Side-chain replacements in an antibody Fv against a phage tail assembly protein

An arginine, set among lysines along one helix, was the most distinctive residue of the site studied on this phage tail assembly protein from Enterobacterales. The binder was an antibody Fv. All structures and effects on binding came from a predictive model, so they are informed estimates and not measurements.

Target sequence: MQFTETGTLAYGVQHNGVIHRDFEIRLQTVGDEIEVVAEVGSDIVDANFTVHLLARTLLRLGSIPAEEITPELLKDNLIYEDYTALLKAGRGAKKKLMDMKNGSETTDSTASSSASSDSLKPTSDA

Starting design: VH: EVQLLESGGGLVQPGGSLRLSCAASGFTFSSDGMSWVRQAPGKGLEWVSAISATQLLIYYADSVKGRFTISRDNSKNTLYLQMNSLRAEDTAVYYCAKDRLDLDYWGQGTLVTVSS VL: DIQMTQSPSSLSASVGDRVTITCRASQSVAASLNWYQQKPGKAPKLLIYAADRLESGVPSRFSGSGSGTDFTLTISSLQPEDFATYYCQQVDDRKNQTFGQGTKVEIK

Here is the predicted structure of the unmutated complex.
């Protein structure tokens, strides 16, 4: 959950008379695709499919309650330029993941061996 | 580092079949989509097929639908392209590529020649 | 199908020149456009994704711009290693992710 991108929408999304522009978006996971396919099917890969993915990956949009960041809200209120900005931001989160993998690639062998075999250390930080 | 290595190309007669493989390493294969792209000699790039990490989203170019089948084995980190009913116009270098709406890593390609 | 038309088909330029390649889509692809470089006998290499974002490890002399139907790849100061063919690709229509026909850049 550490791979996010933040930004500010050009036009913003209106919710209850307030325009919300600040966002944080995370990288799509395989679970997101599974759930969206269950909701809209696999034969429709268009803006509607993409908006369902965005609704799942938008962690924050202004002060809109998280449960109210829905595909319907986005479909009804998201201007094309802002839709494009969110897609770019999701691609930016991927770049942060790639940078992190480059760093962890140098330590990967030590990280994989340390987590499970040290059950006897009561003072080890969790 | 990400590495992709295609194999299975060769010379085949029209109407024949080939199966291409792409061995992947250096990334979490089961978390990324994959594509096949081909390039006829002296010509440009042509997207052929794509498959999502979950295998729930699979797409084909119209020129290969019904004849080619993309698949993957996430336990073996391997992508496949089964090519049936091959035609002369399928002659090309076939590349596999790692795909998250951009093709950020490509293999070296494998040549398929369809000729009498 | 979304058709992608690149212009010019080929060009010759000198080291140090500013080079501009355009890509036009037959319908809007938003910013879902990538640019690739391919040298003879080699696989393509991603340069630009999402119309204007530079891929990691790509020199900063490369830049992309545009949205909708009109896109541009710019090389601010051409280098000898930039001799290659360049392709745009739209990925807005995930069911048929078309490439442009390519632009060959030759160094005089």
């Amino acid at each position: 959950m550490q791979f996010t991108e933040t930004g500010t929408l050009a036009y913003g999304v209106q919710h209850n008379g307030v325009i919300h522009r600040d966002f944080e978006i995370r990288l799509q996971t395989v679970g997101d695709e599974i759930e969206v396919v269950a909701e809209v099917g696999s034969d429709i890969v268009d803006a509607n499919f993409t908006v369902h993915l965005l609704a799942r990956t938008l962690l924050r949009l202004g002060s809109i309650p998280a449960e109210e960041i829905t595909p319907e809200l986005l479909k009804d209120n998201l201007i094309y330029e802002d839709y494009t900005a969110l897609l770019k931001a999701g691609r930016g989160a991927k770049k942060k993941l790639m940078d992190m993998k480059n760093g962890s690639e140098t330590t990967d062998s030590t990280a994989s061996s340390s987590a499970s075999s040290d059950s006897l250390k009561p003072t080890s930080d969790a | 580092e990400v590495q992709l290595l295609e194999s299975g190309g060769g010379l085949v007669q029209p109407g024949g079949s080939l199966r291409l493989s792409c061995a992947a390493s250096g990334f979490t294969f089961s978390s990324d989509g994959m594509s096949w792209v081909r390039q006829a000699p002296g010509k440009g790039l042509e997207w052929v097929s794509a498959i999502s990490a979950t295998q729930l989203l699979i797409y084909y170019a119209d020129s290969v639908k019904g004849r080619f089948t993309i698949s993957r084995d996430n336990s073996k980190n391997t992508l496949y392209l089964q090519m049936n009913s091959l035609r002369a116009e399928d002659t090309a270098v076939y590349y596999c590529a790692k795909d998250r709406l951009d093709l950020d890593y490509w293999g070296q390609g494998t040549l398929v020649t369809v000729s009498s | 199908d979304i058709q992608m038309t690149q212009s010019p088909s080929s060009l010759s330029a000198s080291v140090g020149d500013r080079v501009t390649i355009t890509c036009r889509a037959s319908q809007s692809v938003a910013a879902s456009l990538n640019w690739y470089q391919q040298k003879p006998g080699k696989a393509p290499k991603l340069l630009i994704y999402a119309a204007d974002r530079l891929e990691s490890g790509v020199p900063s002399r490369f830049s992309g711009s545009g949205s909708g139907t009109d896109f541009t790849l710019t090389i601010s100061s051409l280098q000898p290693e930039d001799f290659a063919t360049y392709y745009c690709q739209q990925v807005d229509d995930r069911k048929n992710q078309t490439f442009g026909q390519g632009t060959k850049v030759e160094i005089k």

Numbering runs sequentially along each chain and follows no antibody scheme. Binder residues are marked VH or VL, and unmarked residues belong to the target. At the start, CDR-H2 lay against E33 and nearby nonpolar residues, CDR-H3 and CDR-L2 faced the basic helix around R91, and CDR-L1 reached Y80.

Trial 1. VH L101→P, VL R53→I and VL R94→P were applied to the starting design. VH L101 had grazed R91, VL R53 had formed a salt bridge with E5 and leaned on K88, hydrogen bonding to its backbone, and VL R94 had rested on V45. Predicted binding was essentially unchanged, and the starting design was kept. In a shifted pose, the VH proline met R91, the VL proline stayed on V45, and the isoleucine lay against K88 and K95. VL L54 gained a backbone hydrogen bond to K95, while VL N34 lost its bond to R91. Gains and losses may have cancelled.

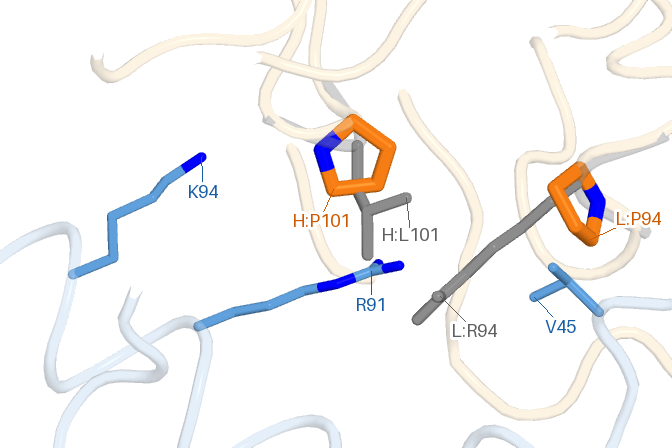
VL R94→P and VH L101→P near V45, R91 and K94, with the old binder laid onto the new pose, old side chains in gray, new ones in orange and target residues in blue. In every panel, a dashed line is a polar contact in that particular model; the text goes by what most predictions agree on, which may be fewer bonds.

Trial 2. The replacements were VH T28→V, VH S52→A and VL L54→I. VH S52 in CDR-H2 had hydrogen bonded to E33, whereas VH T28 had only brushed K101 and VL L54 had made no lasting contact. Together they were predicted to weaken binding and were dropped. The model could not place the variant reliably. Alanine lacks the hydroxyl that served the E33 carboxylate, a plausible cause, although it was not tested alone.

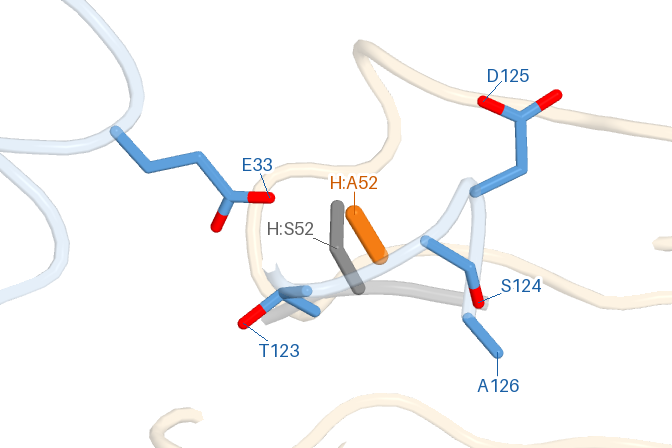
VH S52→A, with E33 and the target's terminal residues T123 to A126.

Trial 3. Both replacements fell in CDR-L1: VL A30→V, where alanine had touched Y80 and bonded to it through the backbone, and VL S32→N, where serine had scarcely reached L87. The pair was predicted to strengthen binding, giving a new best design so far. The pose moved, the valine nestled among Y80, Y83, T84 and L87, and the asparagine hydrogen bonded to R91. A branched side chain probably covered this largely nonpolar patch better, and the longer amide could reach the arginine. Either or both may have contributed.

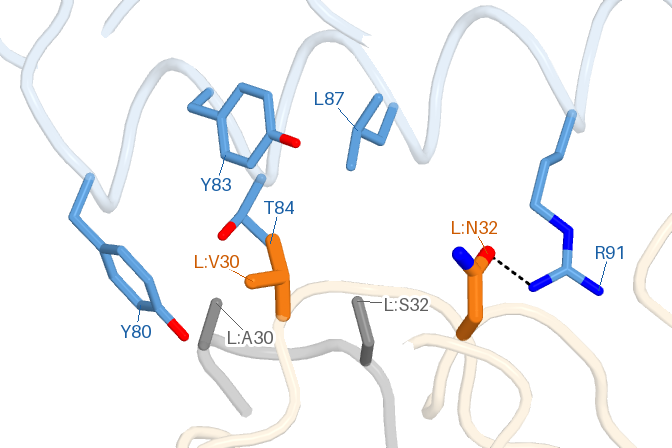
VL A30→V and VL S32→N, with Y80, Y83, T84, L87 and R91.

Trial 4. VH S52→E replaced a hydrogen-bond partner of E33, and VL V30→I enlarged the valine on the Y80 patch. Weaker binding was predicted, so neither was kept. The glutamate pressed against E33, bringing like charges together. With the pose altered, the isoleucine retained Y80 and Y83 but lost T84 and L87, and VL S28 lost its hydrogen bond to Y80, although VH L57 gained V37. Repulsion and a poorer fit were both possible causes.

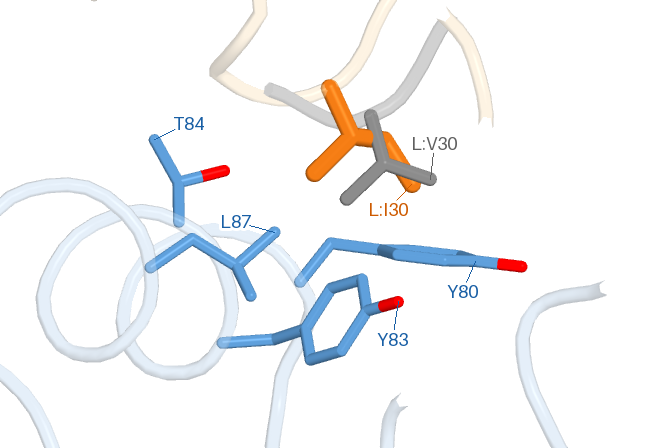
VL V30→I, with Y80, Y83, T84 and L87.

Trial 5. This trial combined VH T54→I, VL S56→M and VL R94→Y. VH T54 had touched target V30 and hydrogen bonded to E33, VL S56 had hydrogen bonded to target D99, and VL R94 had lain on V45. The combination was predicted to weaken binding greatly and was discarded. No dependable complex emerged. Two hydroxyls that had paired with target carboxylates were removed at once, which may explain the loss, though the tyrosine could also have played a part.

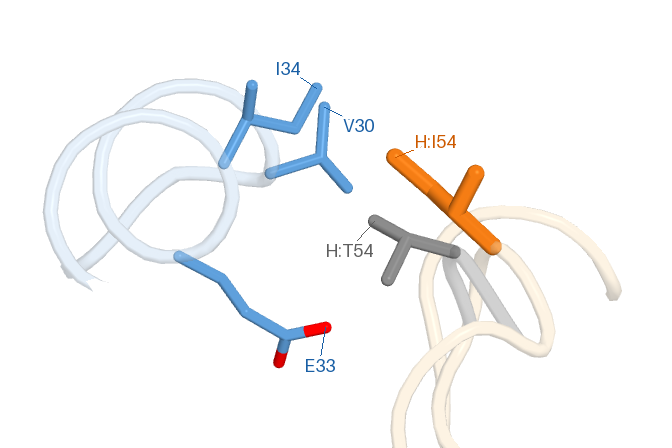
VH T54→I near target V30, E33 and I34, with the variant laid onto the earlier design's pose.

Trial 6. VH Q55→G changed a CDR-H2 residue with no persistent contact, while VL V30→A shortened the side chain touching Y80, Y83, T84 and L87. This was predicted to weaken binding, and the trial 3 design stood. The pose shifted, the alanine touched only Y80, and the glycine made no contact. Alongside trial 4, this suggested that valine fitted the patch better than a smaller or larger residue, although glycine might also have loosened CDR-H2.

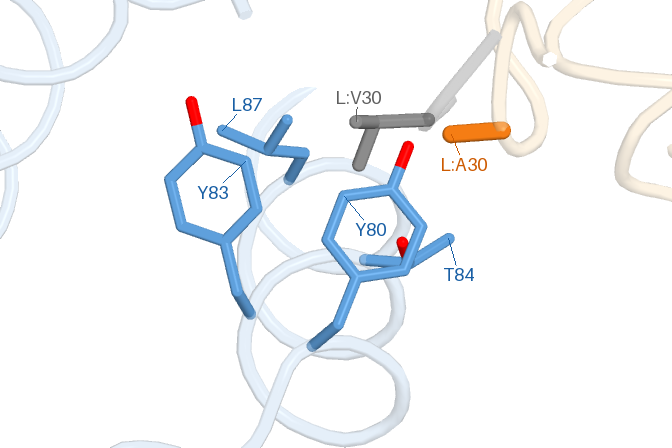
VL V30→A, with Y80, Y83, T84 and L87.

Trial 7. VH D102→Y, VL Y49→T and VL D52→N all faced the basic helix. VH D102 had formed salt bridges with R91 and K95, the framework residue VL Y49 had lain against the same two, and VL D52 had paired with K88. The model predicted much weaker binding, and the set was rejected. The variant's placement was too uncertain to assign contacts. Removing two negative charges and an aromatic ring probably left this positive surface poorly matched.

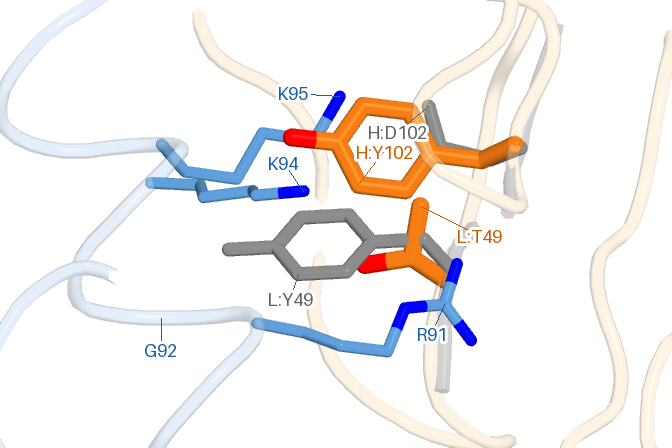
VH D102→Y and VL Y49→T near R91, G92, K94 and K95, with the variant laid onto the earlier design's pose.

Trial 8. VH R100→W and VH L101→M in CDR-H3 were joined by VL Y49→K. VH R100 had contacted K94 and M98, VH L101 had skimmed R91, and VL Y49 had covered R91 and K95. Binding was predicted to weaken sharply, and nothing was carried forward. Again the model found no trustworthy arrangement. The lysine would have put positive charge beside basic residues, and the tryptophan may have crowded the loop, but their effects could not be separated.

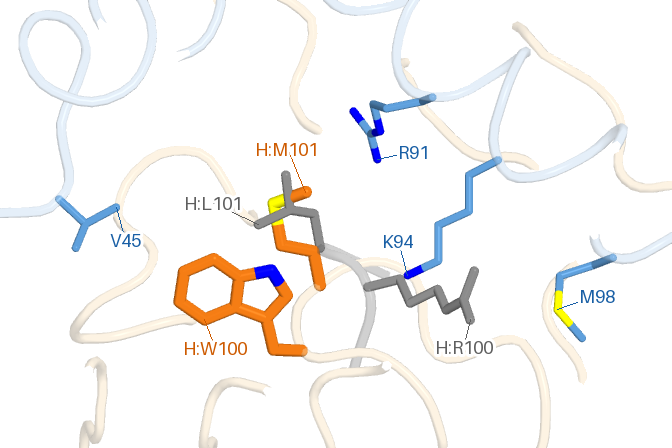
VH R100→W and VH L101→M, with V45, R91, K94 and M98.

Trial 9. VH R100→I alone replaced the arginine lying against K94 and M98. It was predicted to strengthen binding and was adopted. The isoleucine made no stable contact itself, but the pose changed, and salt bridges appeared from VH D32 to K94 and from VL R94 to D46. The VH D102 bridge to K95, the VH Y59 contact with V45 and the VL S28 bond to Y80 were lost. The benefit probably came from removing a long, positive side chain beside K94, leaving that lysine open to an acidic partner.

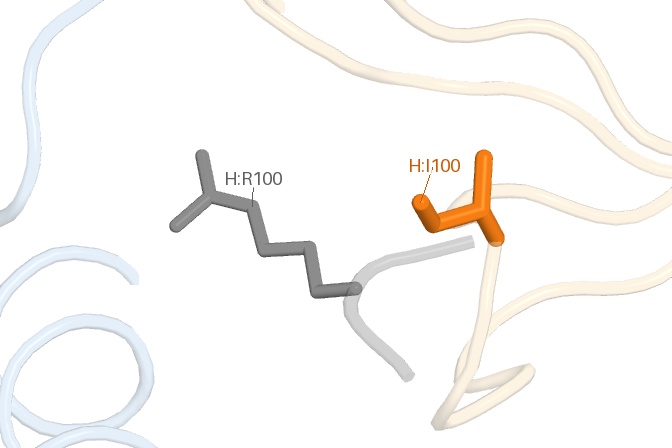
VH R100→I, with the old binder laid onto the new pose and no target residue near enough to draw.

Trial 10. VL A50→L, VL R53→L and VL E55→F all lay in CDR-L2. VL A50 had touched K88, VL R53 had engaged E5 and K88, and VL E55 had formed a salt bridge with K95. Stronger binding was predicted, and this became the best design so far. In an adjusted pose, VL L50 spanned L87, K88 and R91, VL L53 rested on K88, and VL F55 lay on K95. VH D99 took up a salt bridge with K95, which VH D102 also contacted, while VL V30 lost Y83 and VL Y49 lost R91. Lysine and arginine have long hydrocarbon stems, so nonpolar residues could plausibly cover them while CDR-H3 answered their charges.

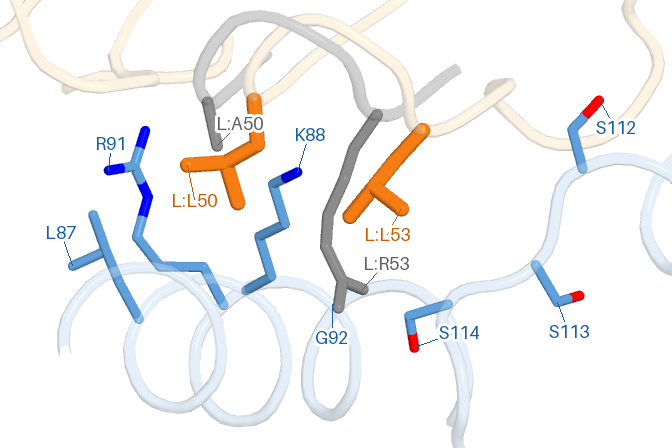
VL R53→L and VL A50→L, with L87, K88, R91 and G92.

Trial 11. The replacements were VH S52→D, VH L57→F and VL S56→R. VH S52 had bonded to E33, VH L57 had touched E33, S42 and F49, and VL S56 had bonded to target D99. The trio was predicted to weaken binding and was set aside. The phenylalanine contacted V37, S42, V45 and F49, and the arginine formed a salt bridge with target D99. However, the aspartate sat close to E33, VH T54 lost its bond to that residue, and VH T54 and VH L56 both lost I34. As in trial 4, an acid beside E33 was the likeliest liability.

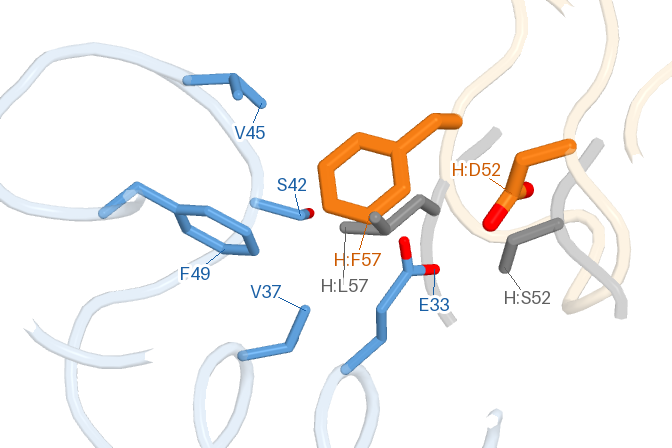
VH L57→F and VH S52→D, with E33, V37, S42, V45 and F49.

Trial 12. VH T54→S, VH I100→P and VL Y49→F were tried together. VH T54 had touched target V30 and I34 and bonded to E33, VH I100 had made no regular contact, and VL Y49 had lain on G92 and K95. They were predicted to strengthen binding, and all were retained. The serine kept only the E33 bond, the phenylalanine preserved both contacts, and the proline just reached K94. VH L57 gained V37 and VH Y59 bonded to the S42 backbone, although VH K98 came near the like-charged K95. These modest changes did not clearly explain the gain, but proline may have stiffened CDR-H3.

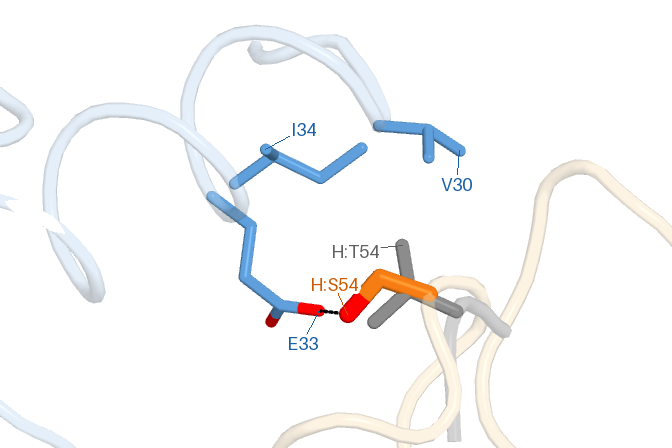
VH T54→S, with target V30, E33 and I34.

Trial 13. VH L101→V, VH D102→E and VL D52→G altered, respectively, a marginal contact with R91, an acid bound to R91 and K95, and the salt-bridge partner of K88. The prediction was for weaker binding, so the trial 12 design remained. The valine still only grazed R91, and the glutamate kept the aspartate's bonds while lying closer against both residues. The glycine lost K88, VH D99 lost its bridge to K94, and VL L50 lost L87. The missing charge pairs probably outweighed small gains in CDR-H2.

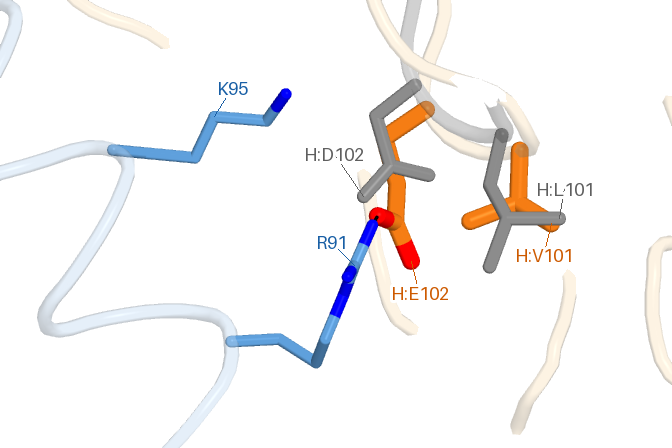
VH D102→E and VH L101→V, with R91 and K95.

Trial 14. VL N32→Q, VL L53→W and VL S56→G replaced residues that had bonded to R91, rested on K88 and bonded to target D99, respectively. A large weakening of binding was predicted, and the variant was abandoned. The glutamine kept the R91 bond and added L87, and the glycine bonded to target D99 through its backbone. The tryptophan lay on G92 instead of K88, and the bridge from VH D99 to K94 disappeared. The ring may have been too bulky, but the contacts did not account for so large an effect.

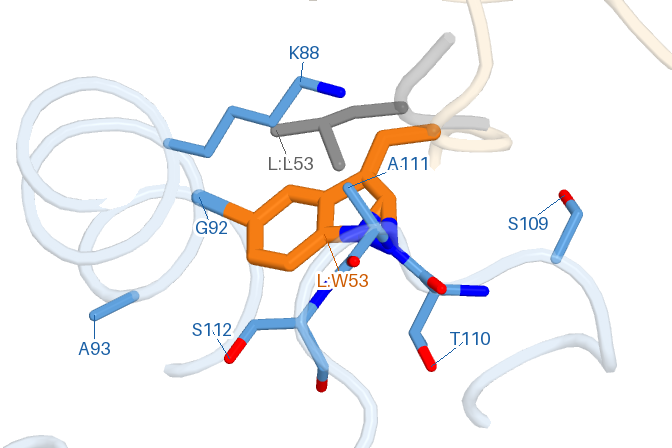
VL L53→W, with K88, G92 and A93, and S109 to S112.

Trial 15. VL L50→R and VL L53→F replaced the leucine spanning L87, K88 and R91 and its neighbour on K88. This was predicted to weaken binding severely, and neither was kept. The pose moved, and although the phenylalanine stayed on K88, the arginine found no consistent partner. VH Y59 lost V45, and VH D99 lost its bridge to K95. A positive charge facing K88 and R91 was probably repelled, and the larger ring may have added to the problem.

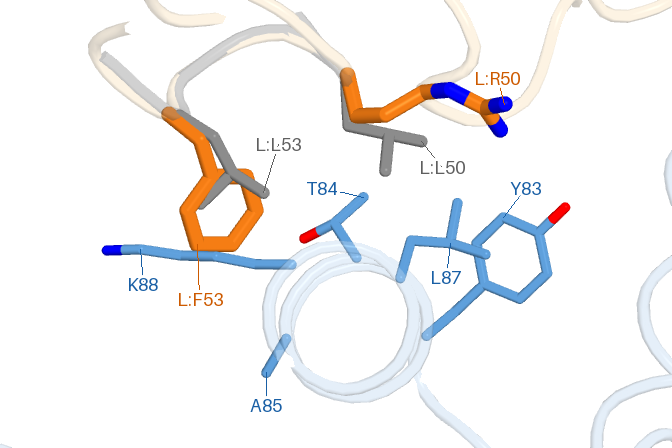
VL L50→R and VL L53→F near Y83, T84, L87 and K88, with the old binder laid onto the new pose.

The best design overall came from trial 12. It carried VH T54→S and R100→P, together with VL A30→V, S32→N, Y49→F, A50→L, R53→L and E55→F. Its interface was modelled with confidence, and it was predicted to bind far more strongly than the starting design.

Final design: VH: EVQLLESGGGLVQPGGSLRLSCAASGFTFSSDGMSWVRQAPGKGLEWVSAISASQLLIYYADSVKGRFTISRDNSKNTLYLQMNSLRAEDTAVYYCAKDPLDLDYWGQGTLVTVSS VL: DIQMTQSPSSLSASVGDRVTITCRASQSVVANLNWYQQKPGKAPKLLIFLADLLFSGVPSRFSGSGSGTDFTLTISSLQPEDFATYYCQQVDDRKNQTFGQGTKVEIK

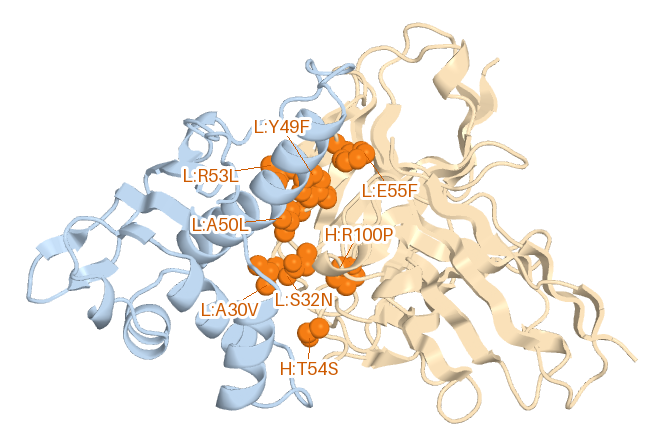
The final complex, with the target in pale blue, the binder in pale orange and side chains differing from the start as orange spheres.

Most replacements were tested in groups, so preferences at single positions remain inferences. Along the helix bearing K88, R91, K94 and K95, the predictions favored acidic partners at VH 32, 99, 102 and 104 and VL 52, with asparagine at VL 32 to accept a hydrogen bond from R91. They also favored nonpolar cover for that helix, with leucine at VL 50 and 53 and phenylalanine at VL 49 and 55. Elsewhere they favored small hydroxyl side chains at VH 52 and 54 for E33 and at VL 56 for target D99, valine at VL 30 against Y80, and a compact, uncharged residue at VH 100. Leucines at VH 56 and 57 covered the nonpolar surface around I34, V37 and F49. The changes to avoid, on these predictions, were acids beside E33, positive charge at VH 100 or VL 49 and 50, aromatic bulk at VL 53, and loss of the hydroxyls and carboxylates that met the target's charges.